# Shaping an antibody interface against a viral Rep domain

The target is the endonuclease domain of the replication-associated protein (Rep) of Beet curly top virus.

Target sequence: RIQAKNIFLTYPQCSLSKEEALEQIQGIQLSSNKKYIKIARELHEDGQPHLHVLLQLEGKVQITNIRLFDLVSPTRSAHFHPNIQGAKSSSDVKSYVDKDGDTIEWGEF

Starting antibody Fv, with heavy (HC) and light (LC) chains each numbered sequentially: VH: QVQLVQSGAEVKKPGASVKVSCKASGYTFTRFFINWVRQAPRQGLEWMGMIGLRSGFTRYAQKFKDRVTMTRDTSTSTVYMELSSLRSEDTAVYYCARDENYDVFQGLTYWGQGTLVTVSS VL: DIVMTQTPLSLSVTPGQPASISCRSSESFLGSDRGQLLYWYLHKPGQPPQLLIYLVSKRASGVPDRFSGSGSGTDFTLKISRVEAEDVGVYYCMQAINNVPTFGGGTKVEIK

Structure prediction before any mutation:
């Protein structure tokens, strides 16, 4: 159970593009404003693409449903379930997400 | 100004399919989601599903999952809803509606005019 | 699916008098990860539905301040402080606290 307004999501072995992932995350229906989203794509040690997401909200949300941030393939052939972490400092997580340069951003940090 | 204009009324036989179009204007088409909601005679509103217009991902209500397909054509700013294996209880007015979810989910803020689909033997 | 139950099924109201519509959910909105995603729509004959209230209590753009929403948990209310002739139609609540929005059965409002 996580209560945070800075949310870090890690999608292992996720073949969605950064742009597709951004659309789906923007489409998650919430009562708190989505302030900022940053998505980075990287290849991990296993050679598989991973997506890392910083989602910053205006207000805290309480996360008990581990499926809340699941992403799906456009063809519905796969679901991508993330590791979900709350972060007290979004600056530290943003710096980590920046390190490989393969990123997309939305909103105002 | 935001507009959603739907295709005209259709009459279908049981077992057929119908494809309703919804043409959007007055906004950046790919930045929003389109939902489909129907209303059968003397019935309430029923959500059928939604489509993300940038990637085309869809979410369908369980009731329609095996019979509904939603697609979009970004070059014409048009969304389509196709319902197959039609039955008489599918007679309804079908609405497309843009959800307002860029920041918070503000609900279904702009609606098409509706398309009557009549299924009769 | 989450069932939304509206009462009454219909109202007949003298112009200028208040009206109150109740919406009850089969599941509590408290503790929803998404927040209390509760919405009210007005469906006038011959027109598409129109959003009135979002997020329990916020008025949509252009909606007069005689409309107000309230509630929490399983019980939500739409109030019209002074009913006018243009308010005639069927009112629906809608939940979106999961991935499958559902509407209440509707409350018809008529002028006496």

All structures and binding outcomes here are computed predictions, not measurements.

## The heavy-chain loops

The HC R54→L + HC F105→P variant's engagement with the target is predicted to intensify relative to the start. In CDR-H2, leucine keeps a backbone hydrogen bond to target E23 and shifts its packing from E23 to E19. In CDR-H3, proline rests against target S31, giving up phenylalanine's contact with Q29 and backbone bond to L30. Both substitutions carry forward, though this variant cannot separate their effects.

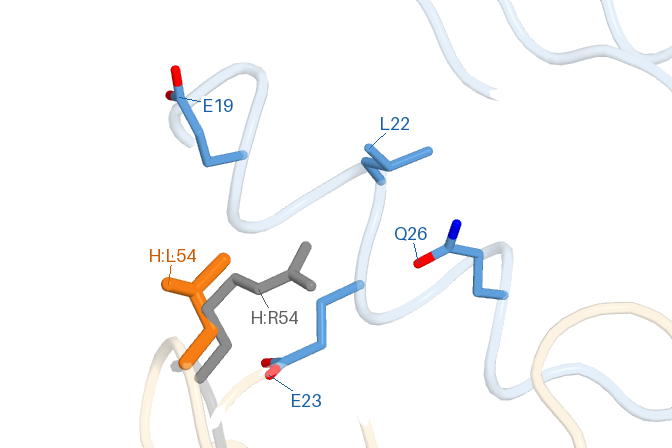
HC R54→L near target E19, L22, E23 and Q26, with the old side chain gray, the new one orange and target residues blue. The close-ups each come from a single predicted structure, whose polar contacts are dashed; only those that persist from model to model count as bonds in the text.

Against the target, HC L53→P is predicted to perform worse than the best design so far. Leucine's backbone hydrogen bond to target E23 gives way to a glancing contact. Proline lacks an amide hydrogen and restricts the backbone, either of which could explain the loss.

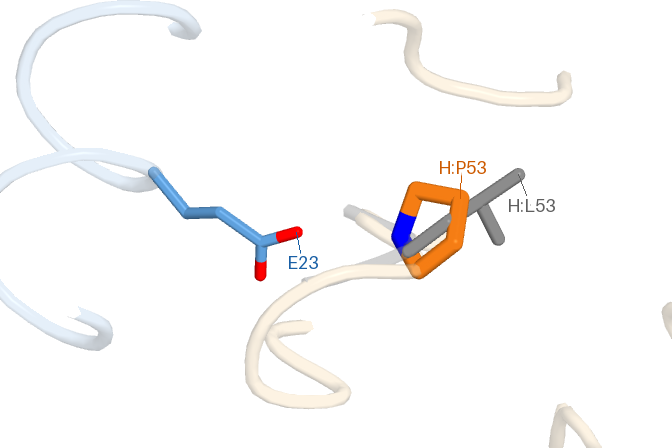
HC L53→P near target E23, with the old binder laid onto the new pose.

The HC S55→T form is expected to grip the target about as tightly, and is set aside. Threonine retains a hydroxyl and the hydrogen bonds to target E23. It gains packing against target E19 while HC L54 loses it, perhaps an even trade.

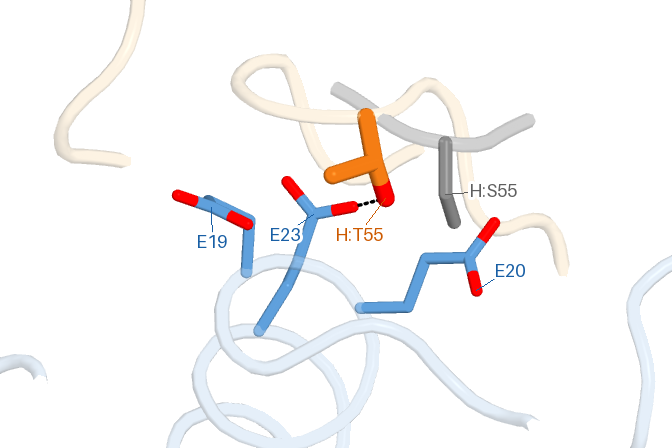
HC S55→T beside target E19, E20 and E23.

With HC N101→G + HC Y102→S, modelled engagement probably fades. In CDR-H3, glycine loses asparagine's hydrogen bond to the target Q26 backbone and its packing against Q29. Serine meets target K34 and W106, whereas tyrosine met Q26. Smaller side chains may cover this surface less well, but neither can be blamed alone.

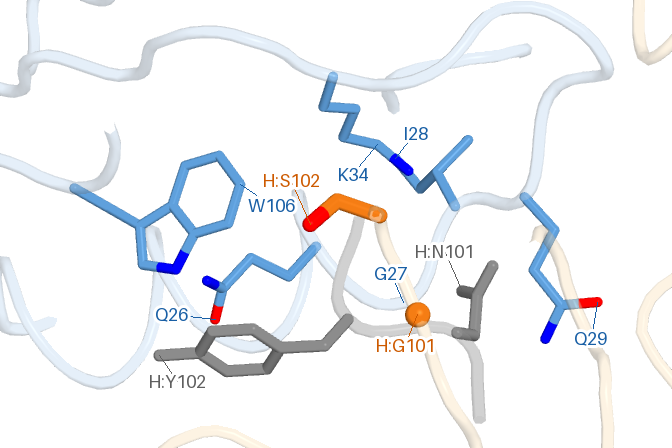
HC N101→G + HC Y102→S among target Q26, G27, I28, Q29, K34 and W106.

## CDR-L1 and CDR-H2

LC R34→N, in CDR-L1, performs worse in the prediction than the best design so far. Arginine lies against target L30 and L68 while its backbone bonds to S31. Asparagine exchanges all this for a hydrogen bond to the target Q29 backbone, apparently too little compensation.

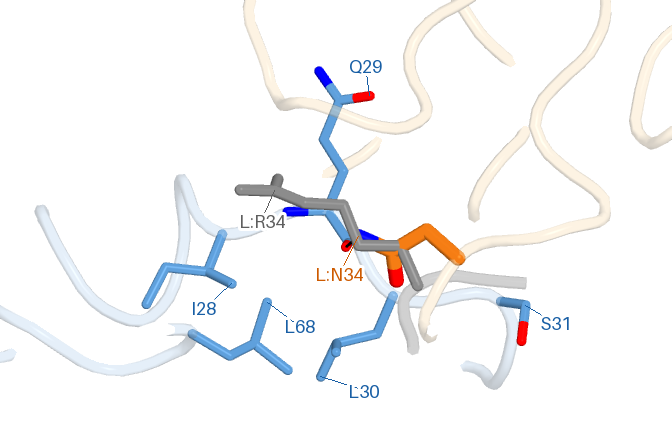
LC R34→N near target I28, Q29, L30, S31 and L68.

The HC L53→K form is predicted to grip far less tightly. Leucine's backbone bonds to target E23, but with lysine the antibody has no reliable placement, so contacts cannot explain the drop. Nearby target glutamates do not guarantee that a positive charge helps.

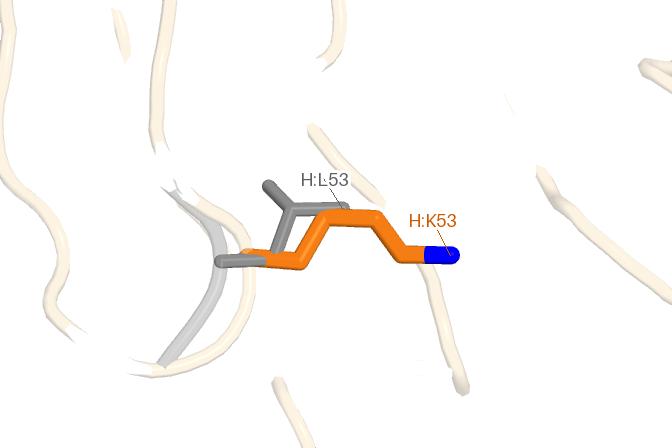
HC L53→K, with the old binder laid onto the new pose and no target residue close enough to draw.

Predicted engagement weakens with HC L54→R, which restores the starting residue. Both side chains touch target E19 and both backbones bond to E23, so the local contacts offer no explanation, although HC T58 loses a bond to target R76. This isolated reversal supports a contribution from leucine in the opening pair.

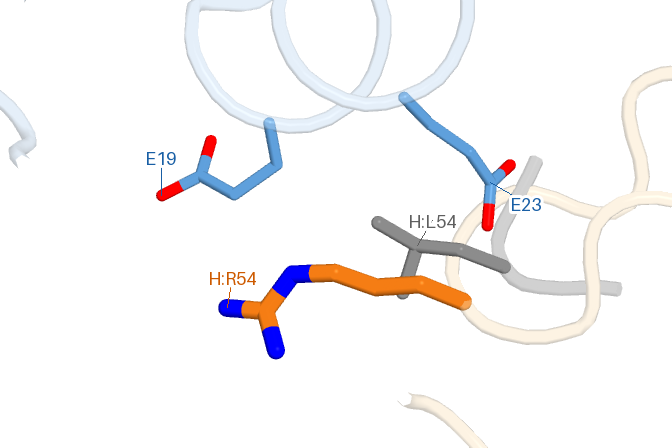
HC L54→R beside target E19 and E23.

LC L37→Q is expected to fare far worse than the best design so far. This CDR-L1 leucine sits against target Q29 and S31, and the glutamine variant yields no dependable pose. A polar amide may be a poor replacement for compact, nonpolar packing.

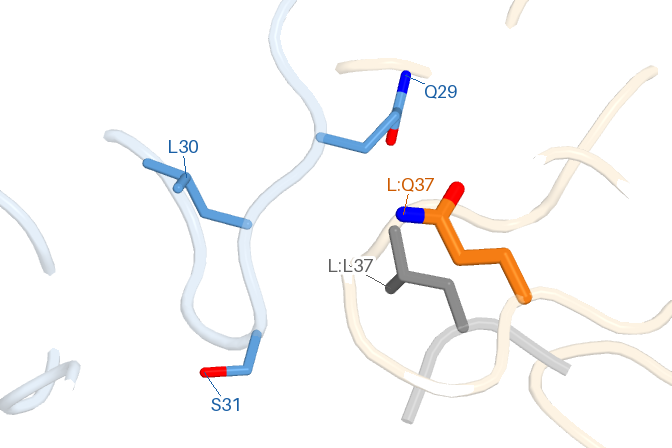
LC L37→Q beside target Q29, L30 and S31.

The HC L54→H form has a far looser predicted grip. Leucine contacts target E19 and E23, whereas histidine leaves the binding arrangement uncertain. Together with the arginine result, this suggests a preference for an aliphatic side chain despite the acidic neighbours.

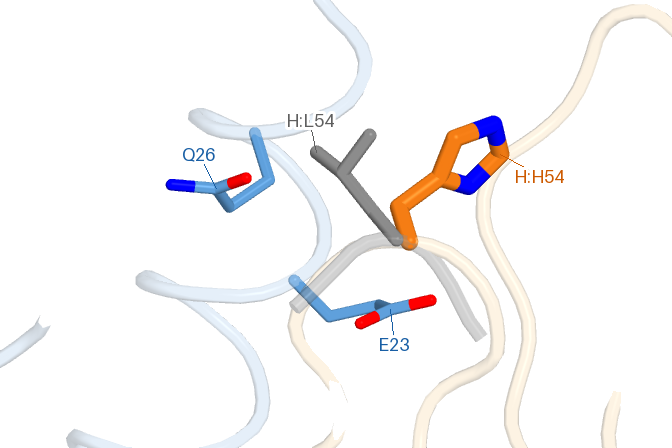
HC L54→H near target E23 and Q26, with the old binder laid onto the new pose.

The LC R34→I variant's computed engagement falls sharply. No trustworthy pose remains to compare with arginine's contacts at target L30, S31 and L68. Hydrophobicity alone seems insufficient, even beside target leucines.

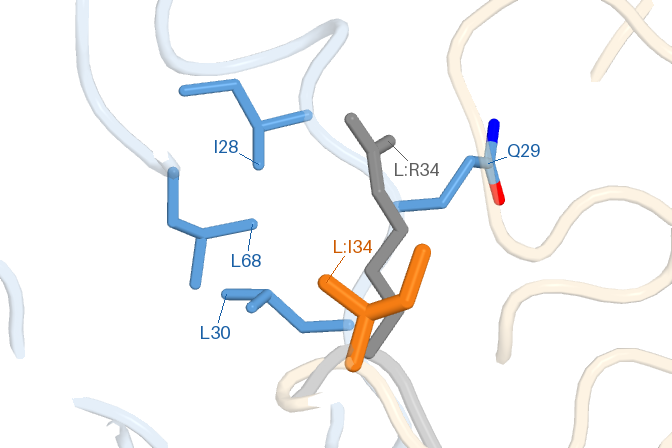
LC R34→I near target I28, Q29, L30 and L68.

## The light chain along the target's Q29–N33 loop

Against the target, LC P101→N is predicted to outperform the best design so far, and it carries forward. The CDR-L3 proline makes no lasting target contact, while asparagine forms a hydrogen bond with target Q29. LC R34 also gains a bond to that residue's backbone. Side-chain amides can both donate and accept hydrogen bonds, which plausibly makes asparagine a good partner for glutamine.

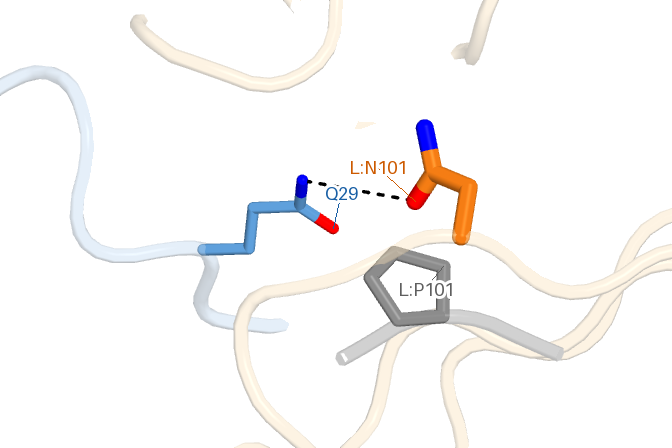
LC P101→N beside target Q29.

The LC R34→T form is modelled to hold about as tightly, so arginine stays. Threonine loses the contacts with target Q29 and L68 but preserves L30 packing and the backbone bonds to S31. Those may be what matters most, since asparagine loses them and isoleucine gives no reliable pose.

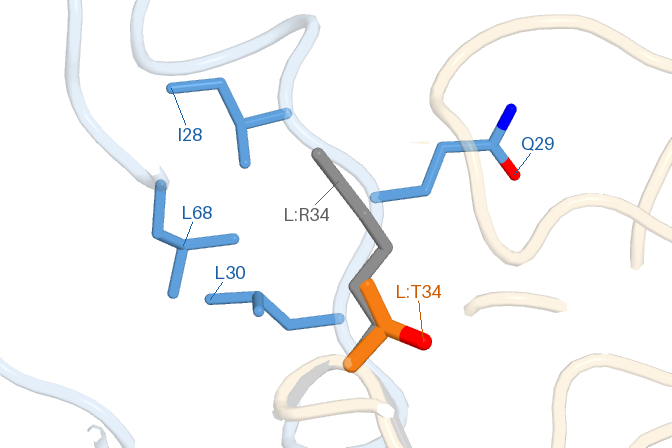
LC R34→T near target I28, Q29, L30 and L68.

With LC L55→Y in CDR-L2, predicted engagement drops steeply. Leucine touches target S31, while tyrosine instead packs against and hydrogen-bonds to target N33. Despite some gains elsewhere, the heavy chain loses packing at target Q26, G27 and Q29, suggesting that the larger ring shifts the wider fit.

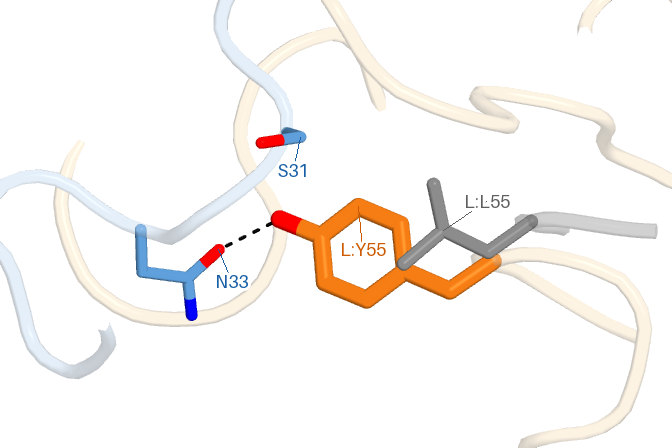
LC L55→Y beside target S31 and N33.

## Across the target's helix and adjoining loop

HC N101→F is computed to perform below the best design so far. Phenylalanine still meets target Q29 and adds a backbone bond to K34, but HC D103 loses its own backbone pairing with target K34, and HC L54 leaves target E19. Accommodating the ring may cost more than it returns.

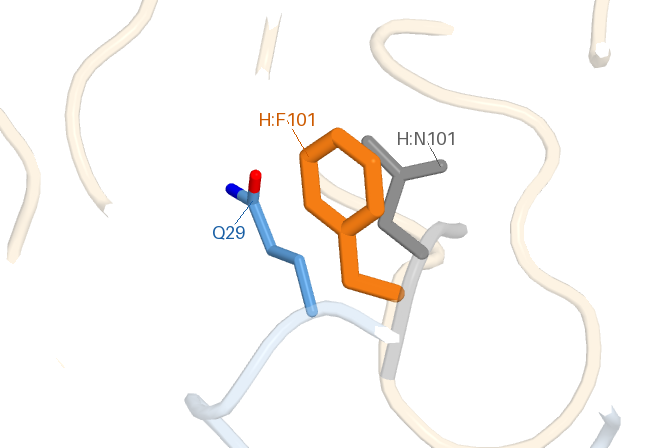
HC N101→F beside target Q29.

HC S55→T, now tried alongside LC N101, is predicted to grip slightly more tightly and is kept. Threonine again preserves the contacts with target E20 and E23 and reaches E19, this time with no loss elsewhere. Its extra methyl group seems to offer a small benefit that depends on the surrounding design.

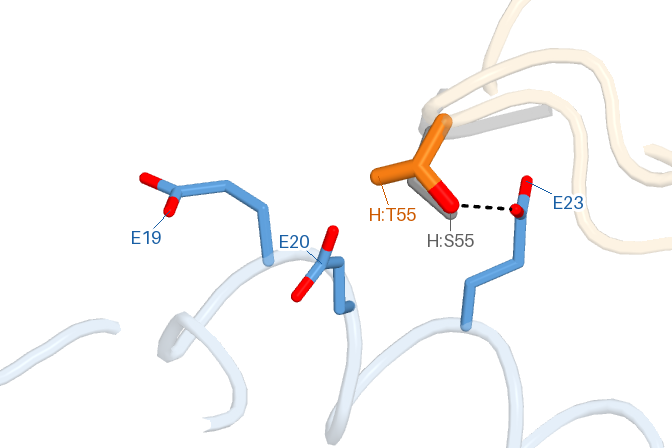
HC S55→T near target E19, E20 and E23.

The HC N101→Q variant's engagement is expected to remain steady, and asparagine stays. Asparagine now only grazes target Q26, and the longer glutamine merely brushes Q26, G27, Q29 and K34. The added reach apparently secures nothing firm.

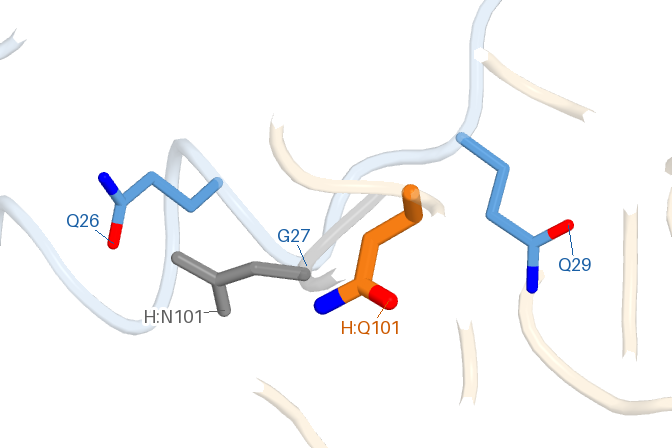
HC N101→Q near target Q26, G27 and Q29.

HC P105→Q is predicted to perform on par with the best design so far and is not adopted. Proline lies against target S31 and N33, while glutamine keeps the N33 packing and hydrogen-bonds to N33 and the S32 backbone. Losses may cancel these gains: HC D103 releases target K34 and W106, and LC N101 loses its bond to target Q29.

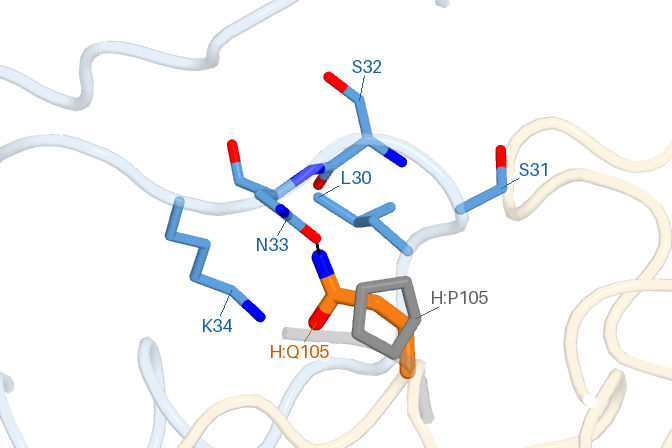
HC P105→Q along target L30, S31, S32, N33 and K34.

The HC G56→Y form grips far less tightly in the prediction. Glycine's backbone bonds to target E23, while the tyrosine variant cannot be placed with confidence. CDR-H2 may need glycine's small size or conformational freedom here.

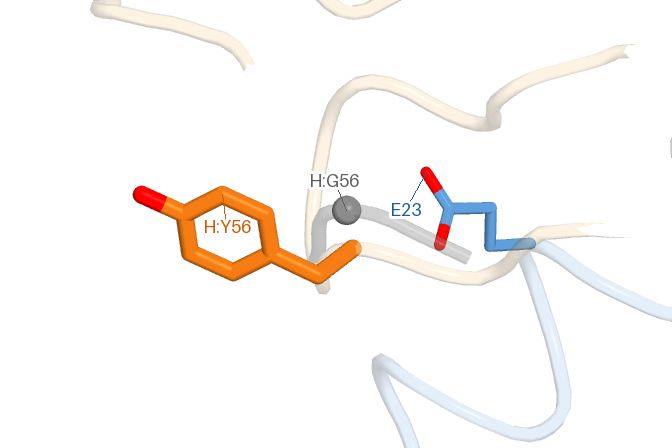
HC G56→Y beside target E23.

Modelled engagement fades with LC L37→T. Leucine spans target Q29, L30 and S31, but threonine reaches only S31. As with glutamine at this position, the likely cost is lost nonpolar packing.

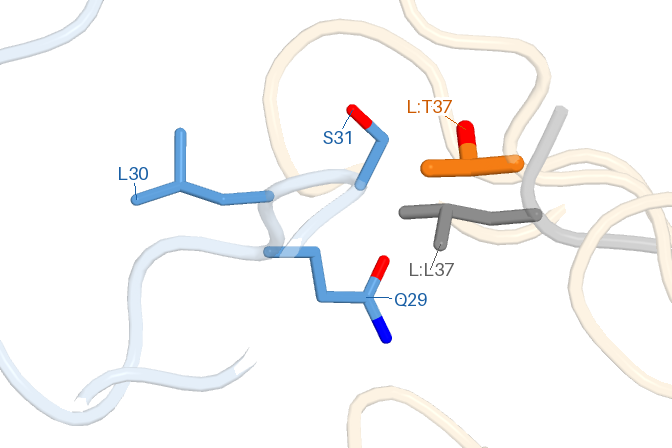
LC L37→T near target Q29, L30 and S31.

## The whole interface

The best design overall carries HC R54→L + HC S55→T + HC F105→P + LC P101→N. It is predicted to bind far better than the start, with a confidently modelled interface.

Final sequence: VH: QVQLVQSGAEVKKPGASVKVSCKASGYTFTRFFINWVRQAPRQGLEWMGMIGLLTGFTRYAQKFKDRVTMTRDTSTSTVYMELSSLRSEDTAVYYCARDENYDVPQGLTYWGQGTLVTVSS VL: DIVMTQTPLSLSVTPGQPASISCRSSESFLGSDRGQLLYWYLHKPGQPPQLLIYLVSKRASGVPDRFSGSGSGTDFTLKISRVEAEDVGVYYCMQAINNVNTFGGGTKVEIK

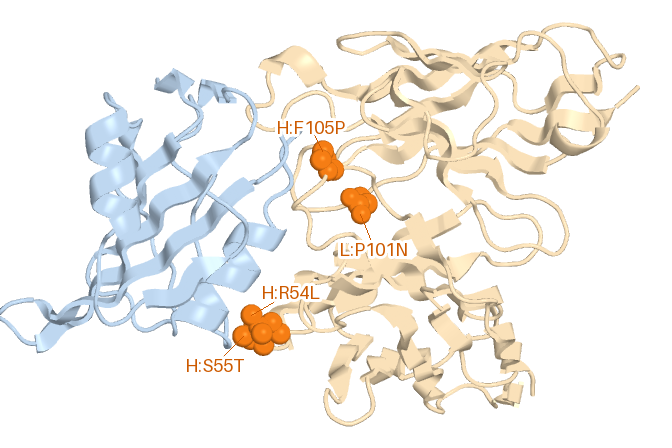
The final complex, with the target pale blue, the binder pale orange and side chains that differ from the start as orange spheres.

At the target helix, the predictions favor a CDR-H2 whose backbone, from HC 53 to 57, hydrogen-bonds to target E23. They prefer leucine at HC 53 and 54, a small hydroxyl side chain at HC 55 and glycine at HC 56. The rings of HC F33 and HC F57 add packing, though neither is varied.

Along the target's Q29–K34 loop, they favor leucine at LC 37 and 55, asparagine at LC 101 to bond with target Q29, and arginine or threonine at LC 34 to maintain contact with target L30 and S31. HC 101 accepts asparagine or glutamine, and HC 105 proline or glutamine. Also unvaried, HC D103 pairs with the target K34 backbone, and LC D33 bonds to target T64 and N65.

The predictions argue against proline or lysine at HC 53, arginine or histidine at HC 54, asparagine or isoleucine at LC 34, and polar replacements at LC 37. They also disfavor the aromatic rings tried at HC 56, HC 101 and LC 55, even where the substitution brings a new hydrogen bond.